Q: An exposed phenylalanine marks this site, among aliphatic side chains flanked by lysines and arginines. It belongs to the SoFic-like C-terminal domain-containing adenylyltransferase of Betaproteobacteria, and the binder is a 90-residue minibinder.

Target: MLYMLAAVEYTATESIATIRAIKALLLDMKHRIRTRYHFYSQDLINNLFSHPYTKIEFVQKDLKVSRLTATKYLDALAEGGFLHKQKIGRSSYYVNRSLCNILNRES

Starting binder: GRKRLLLLALIFVITRFLNGLDDGDDDDDDDDKLEEFVKELAEVLAANNGNPEAASKFDDKARDIVENTPDDDAEEVIDRILEVFAEAIA

A model of the two together, with the target as the first chain:
């Protein structure tokens, strides 16, 4: 009985820690981006946290901006250290490494 | 896997809610935003492999938290709702 209760408590505690880490990352990253970039928007932050990566096409759709504008935004975020730009074939992926790290700890 | 899909859905709901609340103007409908937040979290639980009992229990507990916490403690309400959600997925 005690070891089953400990196992349940451990799982719940781990889930709470993960959710708190996501909340902390979101608020920190949002604040830093809002302070640094004139192109900050709620839609941008929502896009960056919808998946562990984003793409120019995703930003175009979500923010309703041109491809050139979306590229400028994402490249600025990569230069600022918020995203990691990785080219795979013809496509550029902008990886949210901090979010990836949180999701990978849950494995 | 399924756990990562659940976490991604959770991140999306939390992000949209916290962004809207943090950047919002003075807004008298914060209770409506909290109720929508609870509803969306319950939908994530229900979609998680058809687990409607967990979603119903979460919904009941979360609504009690919203009703019984003073309006000036919004951060505490959010943290408590997320704790109940974390327990529901454990």
């Amino acid at each position: 009985m005690l070891y089953m209760l400990a196992a349940v408590e451990y799982t719940a505690t781990e889930s709470i820690a993960t959710i708190r880490a996501i909340k902390a990352l979101l608020l920190d990253m949002k604040h830093r981006i809002r302070t640094r970039y004139h192109f900050y928007s709620q839609d941008l932050i929502n896009n960056l946290f919808s998946h562990p990566y984003t793409k120019i096409e995703f930003v175009q759709k979500d923010l309703k901006v041109s491809r050139l504008t979306a590229t400028k935004y994402l490249d600025a975020l990569a230069e600022g250290g918020f995203l990691h730009k990785q080219k795979i074939g013809r496509s550029s992926y902008y990886v949210n490494r901090s979010l990836c790290n949180i999701l990978n700890r849950e494995s | 896997g399924r756990k990562r899909l659940l976490l991604l859905a959770l991140i999306f709901v939390i992000t949209r809610f916290l962004n809207g609340l943090d950047d919002g103007d003075d807004d008298d409908d914060d209770d409506d935003k909290l109720e929508e937040f609870v509803k969306e979290l319950a939908e994530v639980l229900a979609a998680n492999n058809g687990n409607p009992e967990a979603a119903s229990k979460f919904d009941d507990k979360a609504r009690d938290i919203v009703e019984n916490t003073p309006d000036d403690d919004a951060e505490e309400v959010i943290d408590r709702i997320l704790e109940v959600f974390a327990e529901a997925i454990a």

How do they meet?

A: The binder's first and fourth helices lie against a mostly helical surface that includes that residue, the target's Phe49. All structures and outcomes here are model predictions, with nothing measured in an assay.

Q: The starting design is the running best. What do the binder substitutions Ile11Gln and Ala86Arg do to it?

A: They are expected to hurt. Ile11 rests against target Ile22 and Phe49, and Ala86 against target Ser15 and Ile16. The mutant has no reliable placement, perhaps because polar groups suit these largely greasy spots poorly.

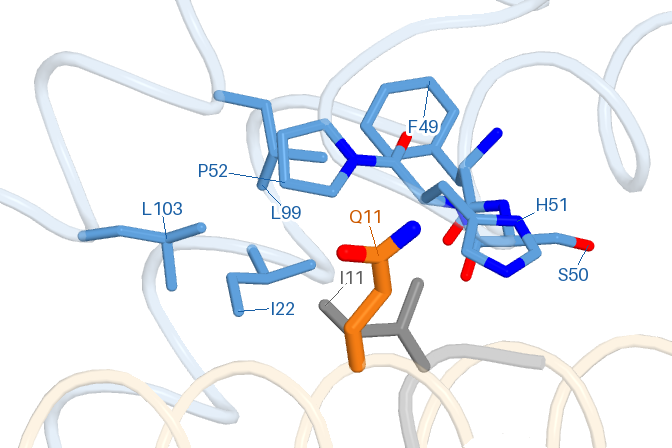
Ile11Gln near target Ile22 and Phe49, with the old side chain gray, the new one orange and target residues blue. These views use one predicted model apiece and draw its polar contacts as dashes; the text goes by what most predictions agree on, which may be fewer bonds.

Q: What about Lys39Arg with Asp79Asn?

A: Computed binding goes down, and the model cannot settle on a pose. Binder Lys39 has no lasting target contact, whereas Asp79 forms a salt bridge with target Lys23. Losing that negative charge is the likelier cause.

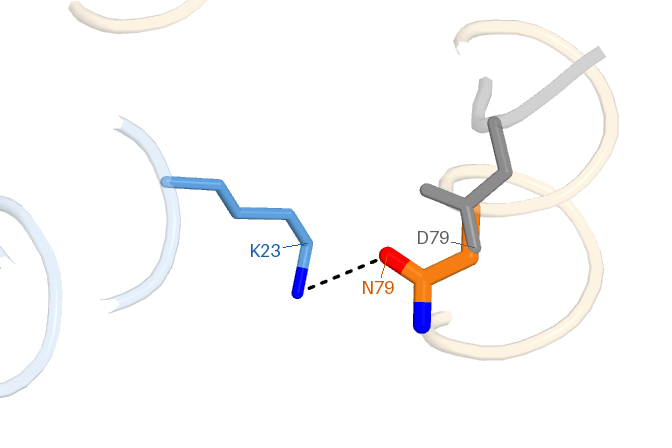
Asp79Asn beside target Lys23.

Q: And Asp22Glu with Asp23Glu?

A: That is a predicted loss. Both aspartates pair with target Lys30 and Arg34, and Asp23 also hydrogen-bonds to target Tyr40. Glutamate keeps the charge, yet the docking becomes uncertain, so side-chain length may matter too.

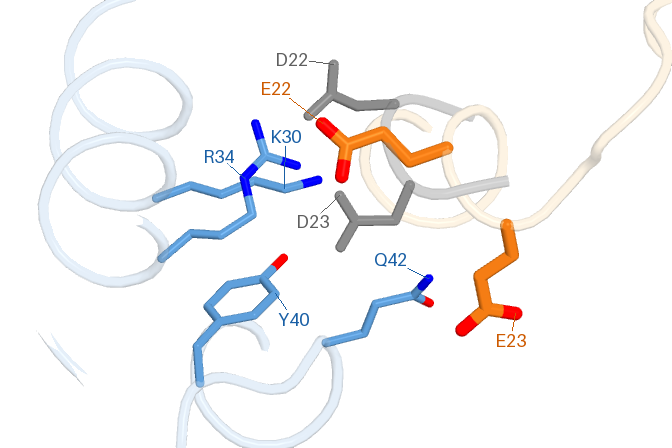
Asp22Glu and Asp23Glu, overlaid on the earlier pose, with target Lys30, Arg34, Tyr40 and Gln42.

Q: How does Arg16Asn with Asn19Phe fare?

A: The pair is expected to hurt. Binder Arg16 only grazes target Asn46, but Asn19 hydrogen-bonds to target Lys30, Asn46 and the Gln42 backbone. A phenyl ring cannot make such bonds, which may explain why no dependable pose emerges.

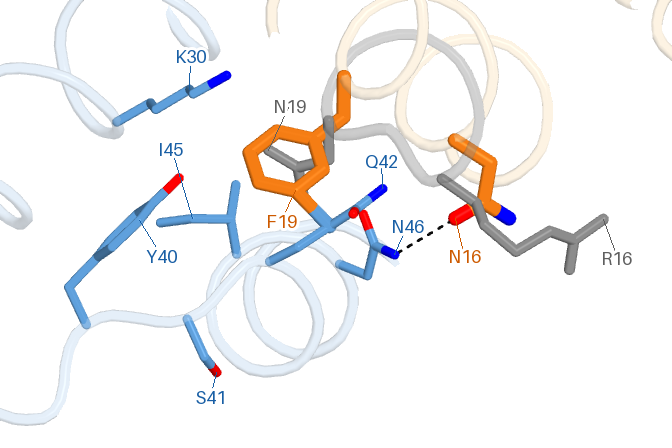
Asn19Phe and Arg16Asn near target Lys30, Gln42 and Asn46.

Q: What happens with Gly20His and Asp79Tyr?

A: Computed binding falls, leaving the arrangement unclear. Binder Gly20 hardly reaches target Gln42. Tyrosine, like asparagine earlier, removes the charge facing target Lys23, though the added bulk of histidine could contribute.

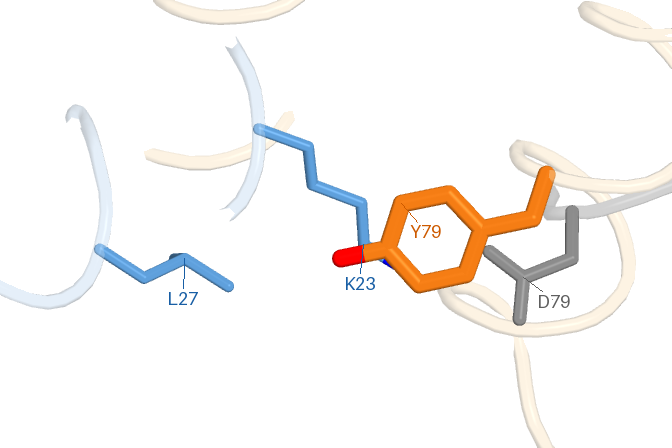
Asp79Tyr, overlaid on the earlier pose, with target Lys23 and Leu27.

Q: Suppose the substitutions are Ile11Ser and Asp23Asn.

A: The result is a predicted loss, with no trustworthy pose. Serine offers little to target Ile22 and Phe49, and asparagine cannot form salt bridges with target Lys30 and Arg34. Either could be responsible.

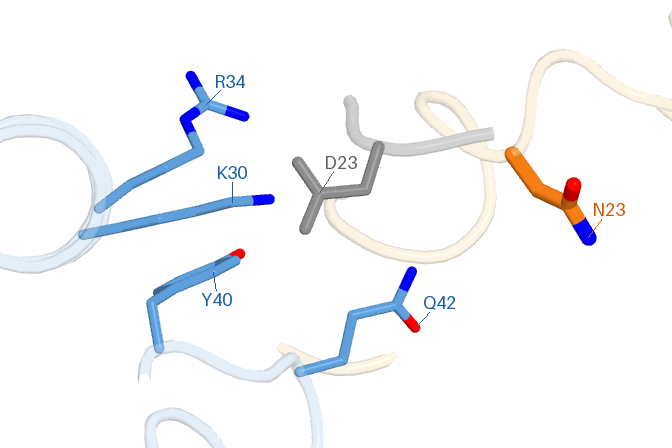
Asp23Asn, overlaid on the earlier pose, with target Lys30, Arg34, Tyr40 and Gln42.

Q: What of Arg4Tyr with Leu10Arg?

A: They are expected to hurt. Binder Arg4 just brushes the target's C-terminal end, while Leu10 leans on target Ile19. The mutant's position is unresolved, plausibly because arginine brings a charge to a hydrophobic patch.

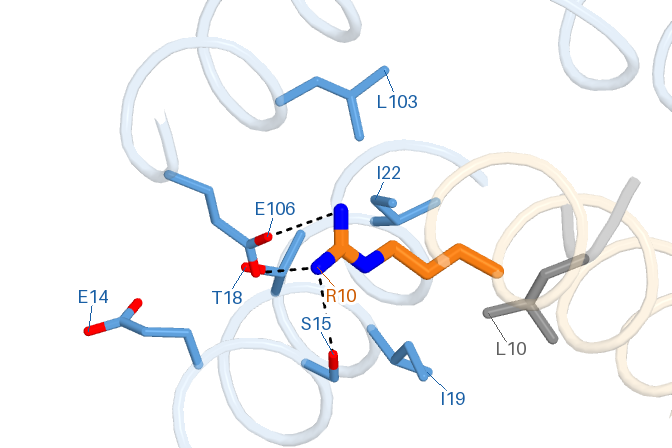
Leu10Arg near target Thr18, Ile19 and Ile22.

Q: And Arg4His with Leu7Ala?

A: Computed binding drops. Binder Leu7 sits against target Thr18, Leu103 and Glu106, and alanine probably fills that space poorly. With no firm pose, the histidine's share is unknown.

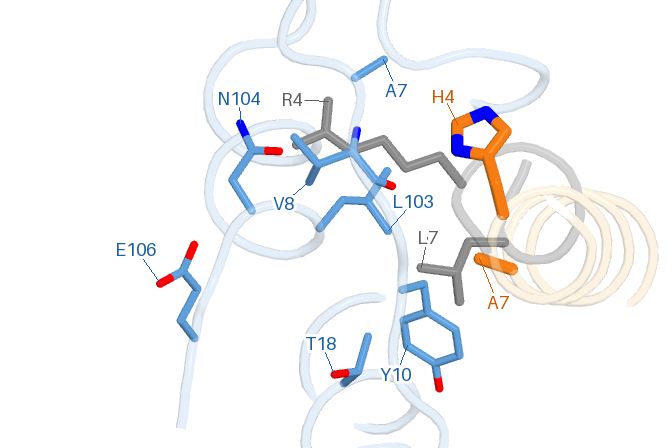
Leu7Ala and Arg4His near target Thr18, Leu103 and Glu106.

Q: What comes of Leu8Thr with Phe85Leu?

A: Computed binding stays about level, so the running best stands. Binder position 8 trades faint contact with target Pro52 and Leu103 for faint contact with Ser50 and His51. Leu85 meets target Ile19 more fully than phenylalanine does, but binder Leu10 loses it, so the changes may cancel.

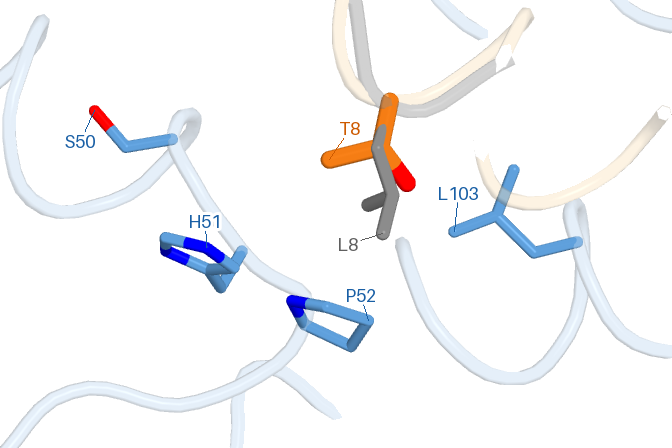
Leu8Thr near target Ser50, His51, Pro52 and Leu103.

Q: How about Thr15Val with Leu82Asp?

A: This mutant is a predicted loss and cannot be placed reliably. Binder Thr15 nestles among target Leu26, Ile45, Asn46 and Phe49, and valine keeps its shape without the hydroxyl. Leu82Asp looks harsher, putting a charge where leucine covers target Ile19.

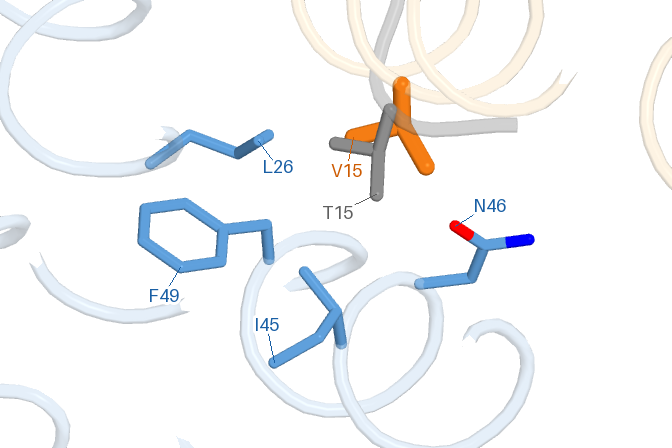
Thr15Val among target Leu26, Ile45, Asn46 and Phe49.

Q: What do Phe12Tyr and Asp23Leu give?

A: Computed binding goes down. Binder Phe12 merely skims target Ser50, while leucine at 23 gives up the pairing with target Lys30 and Arg34 and the hydrogen bond to Tyr40. That may be why the docking is doubtful.

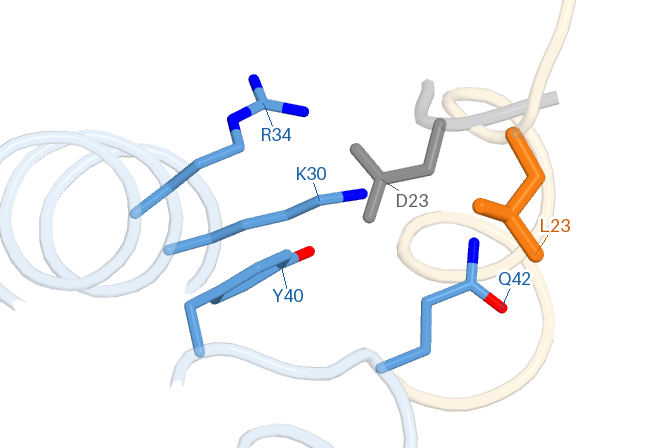
Asp23Leu near target Lys30, Arg34, Tyr40 and Gln42.

Q: And Leu7Tyr with Arg16Ser?

A: These are expected to hurt, and no clear pose forms. Tyrosine may fit less well than leucine between target Thr18 and Leu103. Binder Arg16 has little target contact to lose, though serine could weaken its helix.

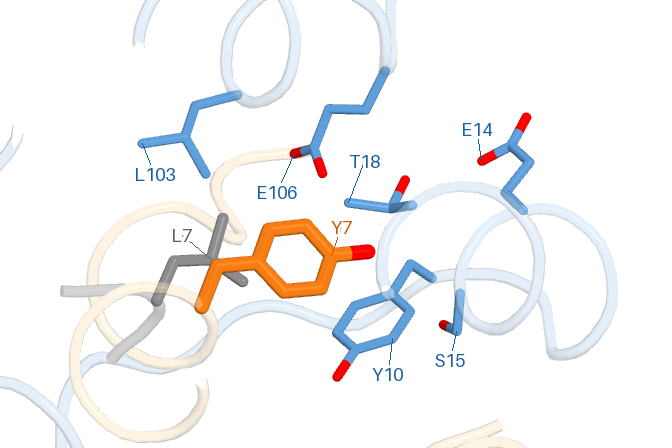
Leu7Tyr near target Thr18, Leu103 and Glu106.

Q: What happens with Phe12Gly and Ile14Leu?

A: They bring a large predicted gain and become part of the running best. Binder Ile14 only grazes target Ile19 and Leu26, whereas Leu14 settles against target Lys23 and Leu26. Gly12 makes no lasting contact. Binder Leu7 picks up target Ile19 and binder Leu18 picks up target Leu27, while binder Thr15 leaves target Phe49. Leucine's branching may suit the surface better, or removing the ring may let the helix shift; the two effects are not separated.

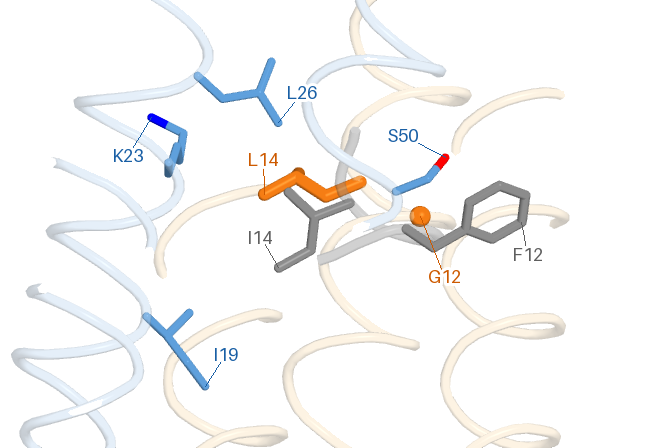
Ile14Leu and Phe12Gly with target Ile19, Lys23, Leu26 and Ser50.

Q: On that new background, what about Leu18Met, Asp23Asn and Leu82Met?

A: Computed binding falls sharply. Met18 keeps target Leu27 but loses Leu26. Asn23 hydrogen-bonds to target Gln42 in place of the aspartate's links to Lys30, Arg34 and Tyr40. Met82 retains target Ile19 and Lys23, so suspicion rests more on the other two.

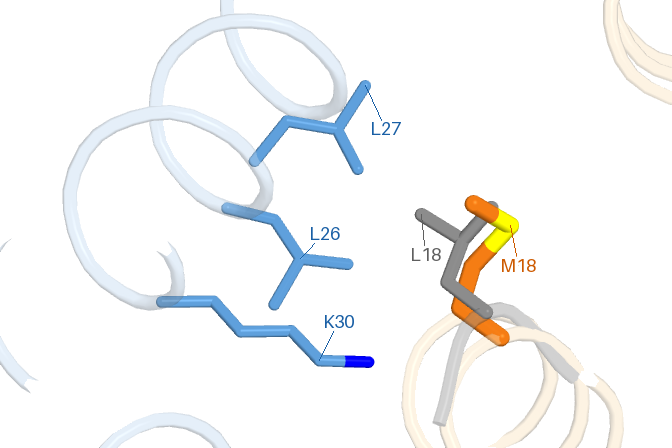
Leu18Met near target Leu26, Leu27 and Lys30.

Q: And Leu10Phe with Leu18Ile?

A: They are expected to help, and both join the running best. Phe10 extends from target Ile19 to Ile22, and Ile18 holds target Leu26 and Leu27 while adding Lys30. Binder Phe85 and Ala86 also close on target Ile19 as binder Leu7 leaves it. Broader hydrophobic coverage is a plausible reason.

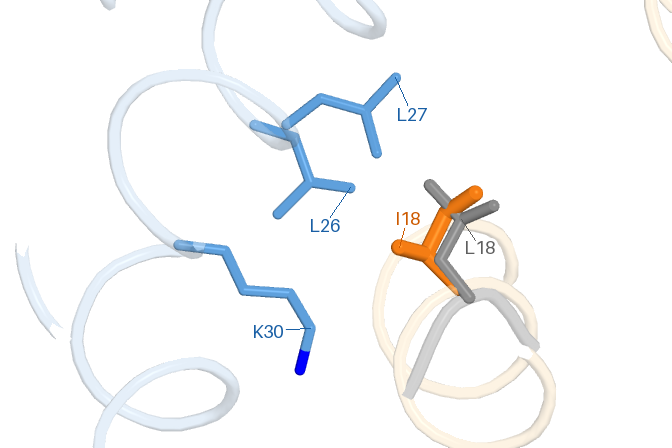
Leu18Ile near target Leu26, Leu27 and Lys30.

Q: What do Gly24Asp, Asp73Ser and Ile78Leu do?

A: Computed binding goes up, and all three enter the running best. Leu78 lies against target Lys23, which isoleucine scarcely reaches, although binder Glu75 loses its salt bridge to that lysine. Binder positions 24 and 73 are in loops and have no lasting target contact before or after, so the contacts cannot explain any part they play.

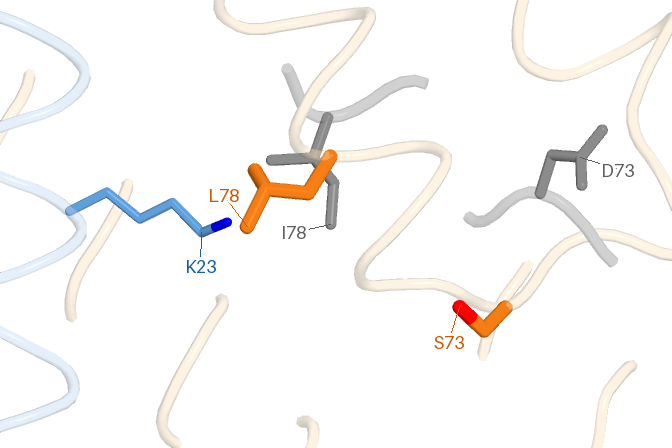
Ile78Leu and Asp73Ser, with target Lys23.

Q: What about Leu8Thr, Phe10Ala and Glu75Asp?

A: That is a large predicted loss, and the running best is unchanged. Ala10 abandons target Ile19 and Ile22, Thr8 stays peripheral, and Asp75 gains a salt bridge with target Lys23. Binder Ile18, Leu82 and Ala86 also shed contacts. Since Leu8Thr appears in the earlier neutral mutant, the missing ring is the leading suspect.

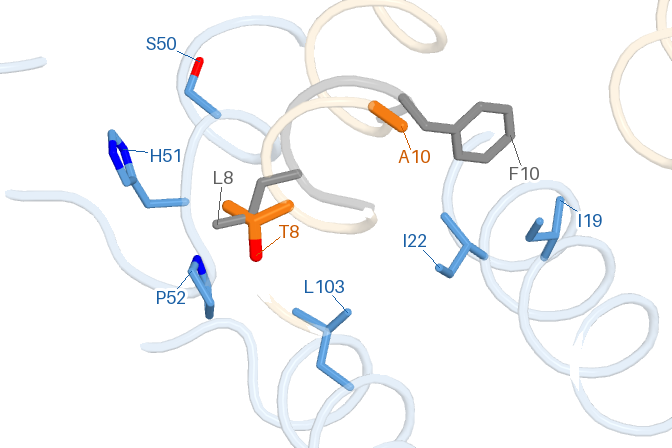
Leu8Thr and Phe10Ala with target Ile19, Ile22, Ser50 and Leu103.

Q: Which design is best overall?

A: The one carrying Leu10Phe, Phe12Gly, Ile14Leu, Leu18Ile, Gly24Asp, Asp73Ser and Ile78Leu. It shows a large predicted gain over the start and a confidently modelled interface.

Final binder: GRKRLLLLAFIGVLTRFINGLDDDDDDDDDDDKLEEFVKELAEVLAANNGNPEAASKFDDKARDIVENTPDDSAEEVLDRILEVFAEAIA

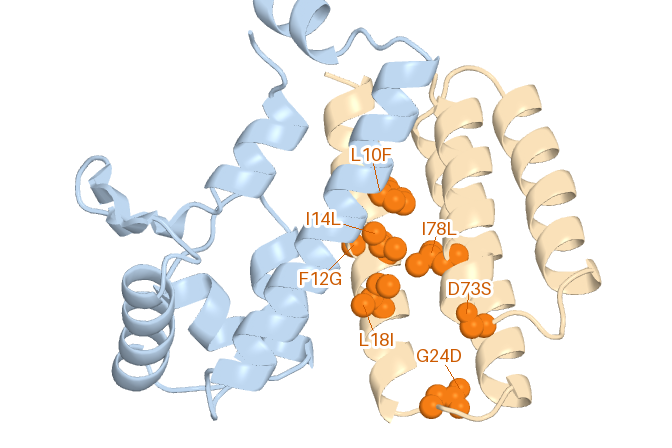
The final complex, target pale blue and binder pale orange, with side chains that differ from the start as orange spheres.

Q: What does this target want from a binder?

A: The predictions favor broad hydrophobic coverage, though the substitutions come in groups and single-position preferences are inferences. On the binder's first helix, that means Leu7 against target Leu103, Phe10 against Ile19 and Ile22, Ile11 against Ile22 and Phe49, and Leu14, Thr15 and Ile18 around Leu26. On the fourth, binder Leu78 and Leu82 cover target Lys23, whose long stem offers nonpolar surface, while binder Leu82, Phe85, Ala86 and Ile89 surround target Ile19.

They also favor polar partners around that patch: binder Asn19 for target Lys30, Gln42 and Asn46, binder Asp22 for target Lys30 and Arg34, binder Asp79 for target Lys23, and binder Glu83 for target Arg20. Binder Asp23 is not among the final design's main contacts, but every mutant replacing it is a predicted loss.

The predictions argue against polar or charged replacements at binder positions 10, 11, 82 and 86, shrinking 7 or 10 to alanine, placing a ring at 7 or 19, lengthening the aspartates at 22 and 23, and removing the charge at 23 or 79.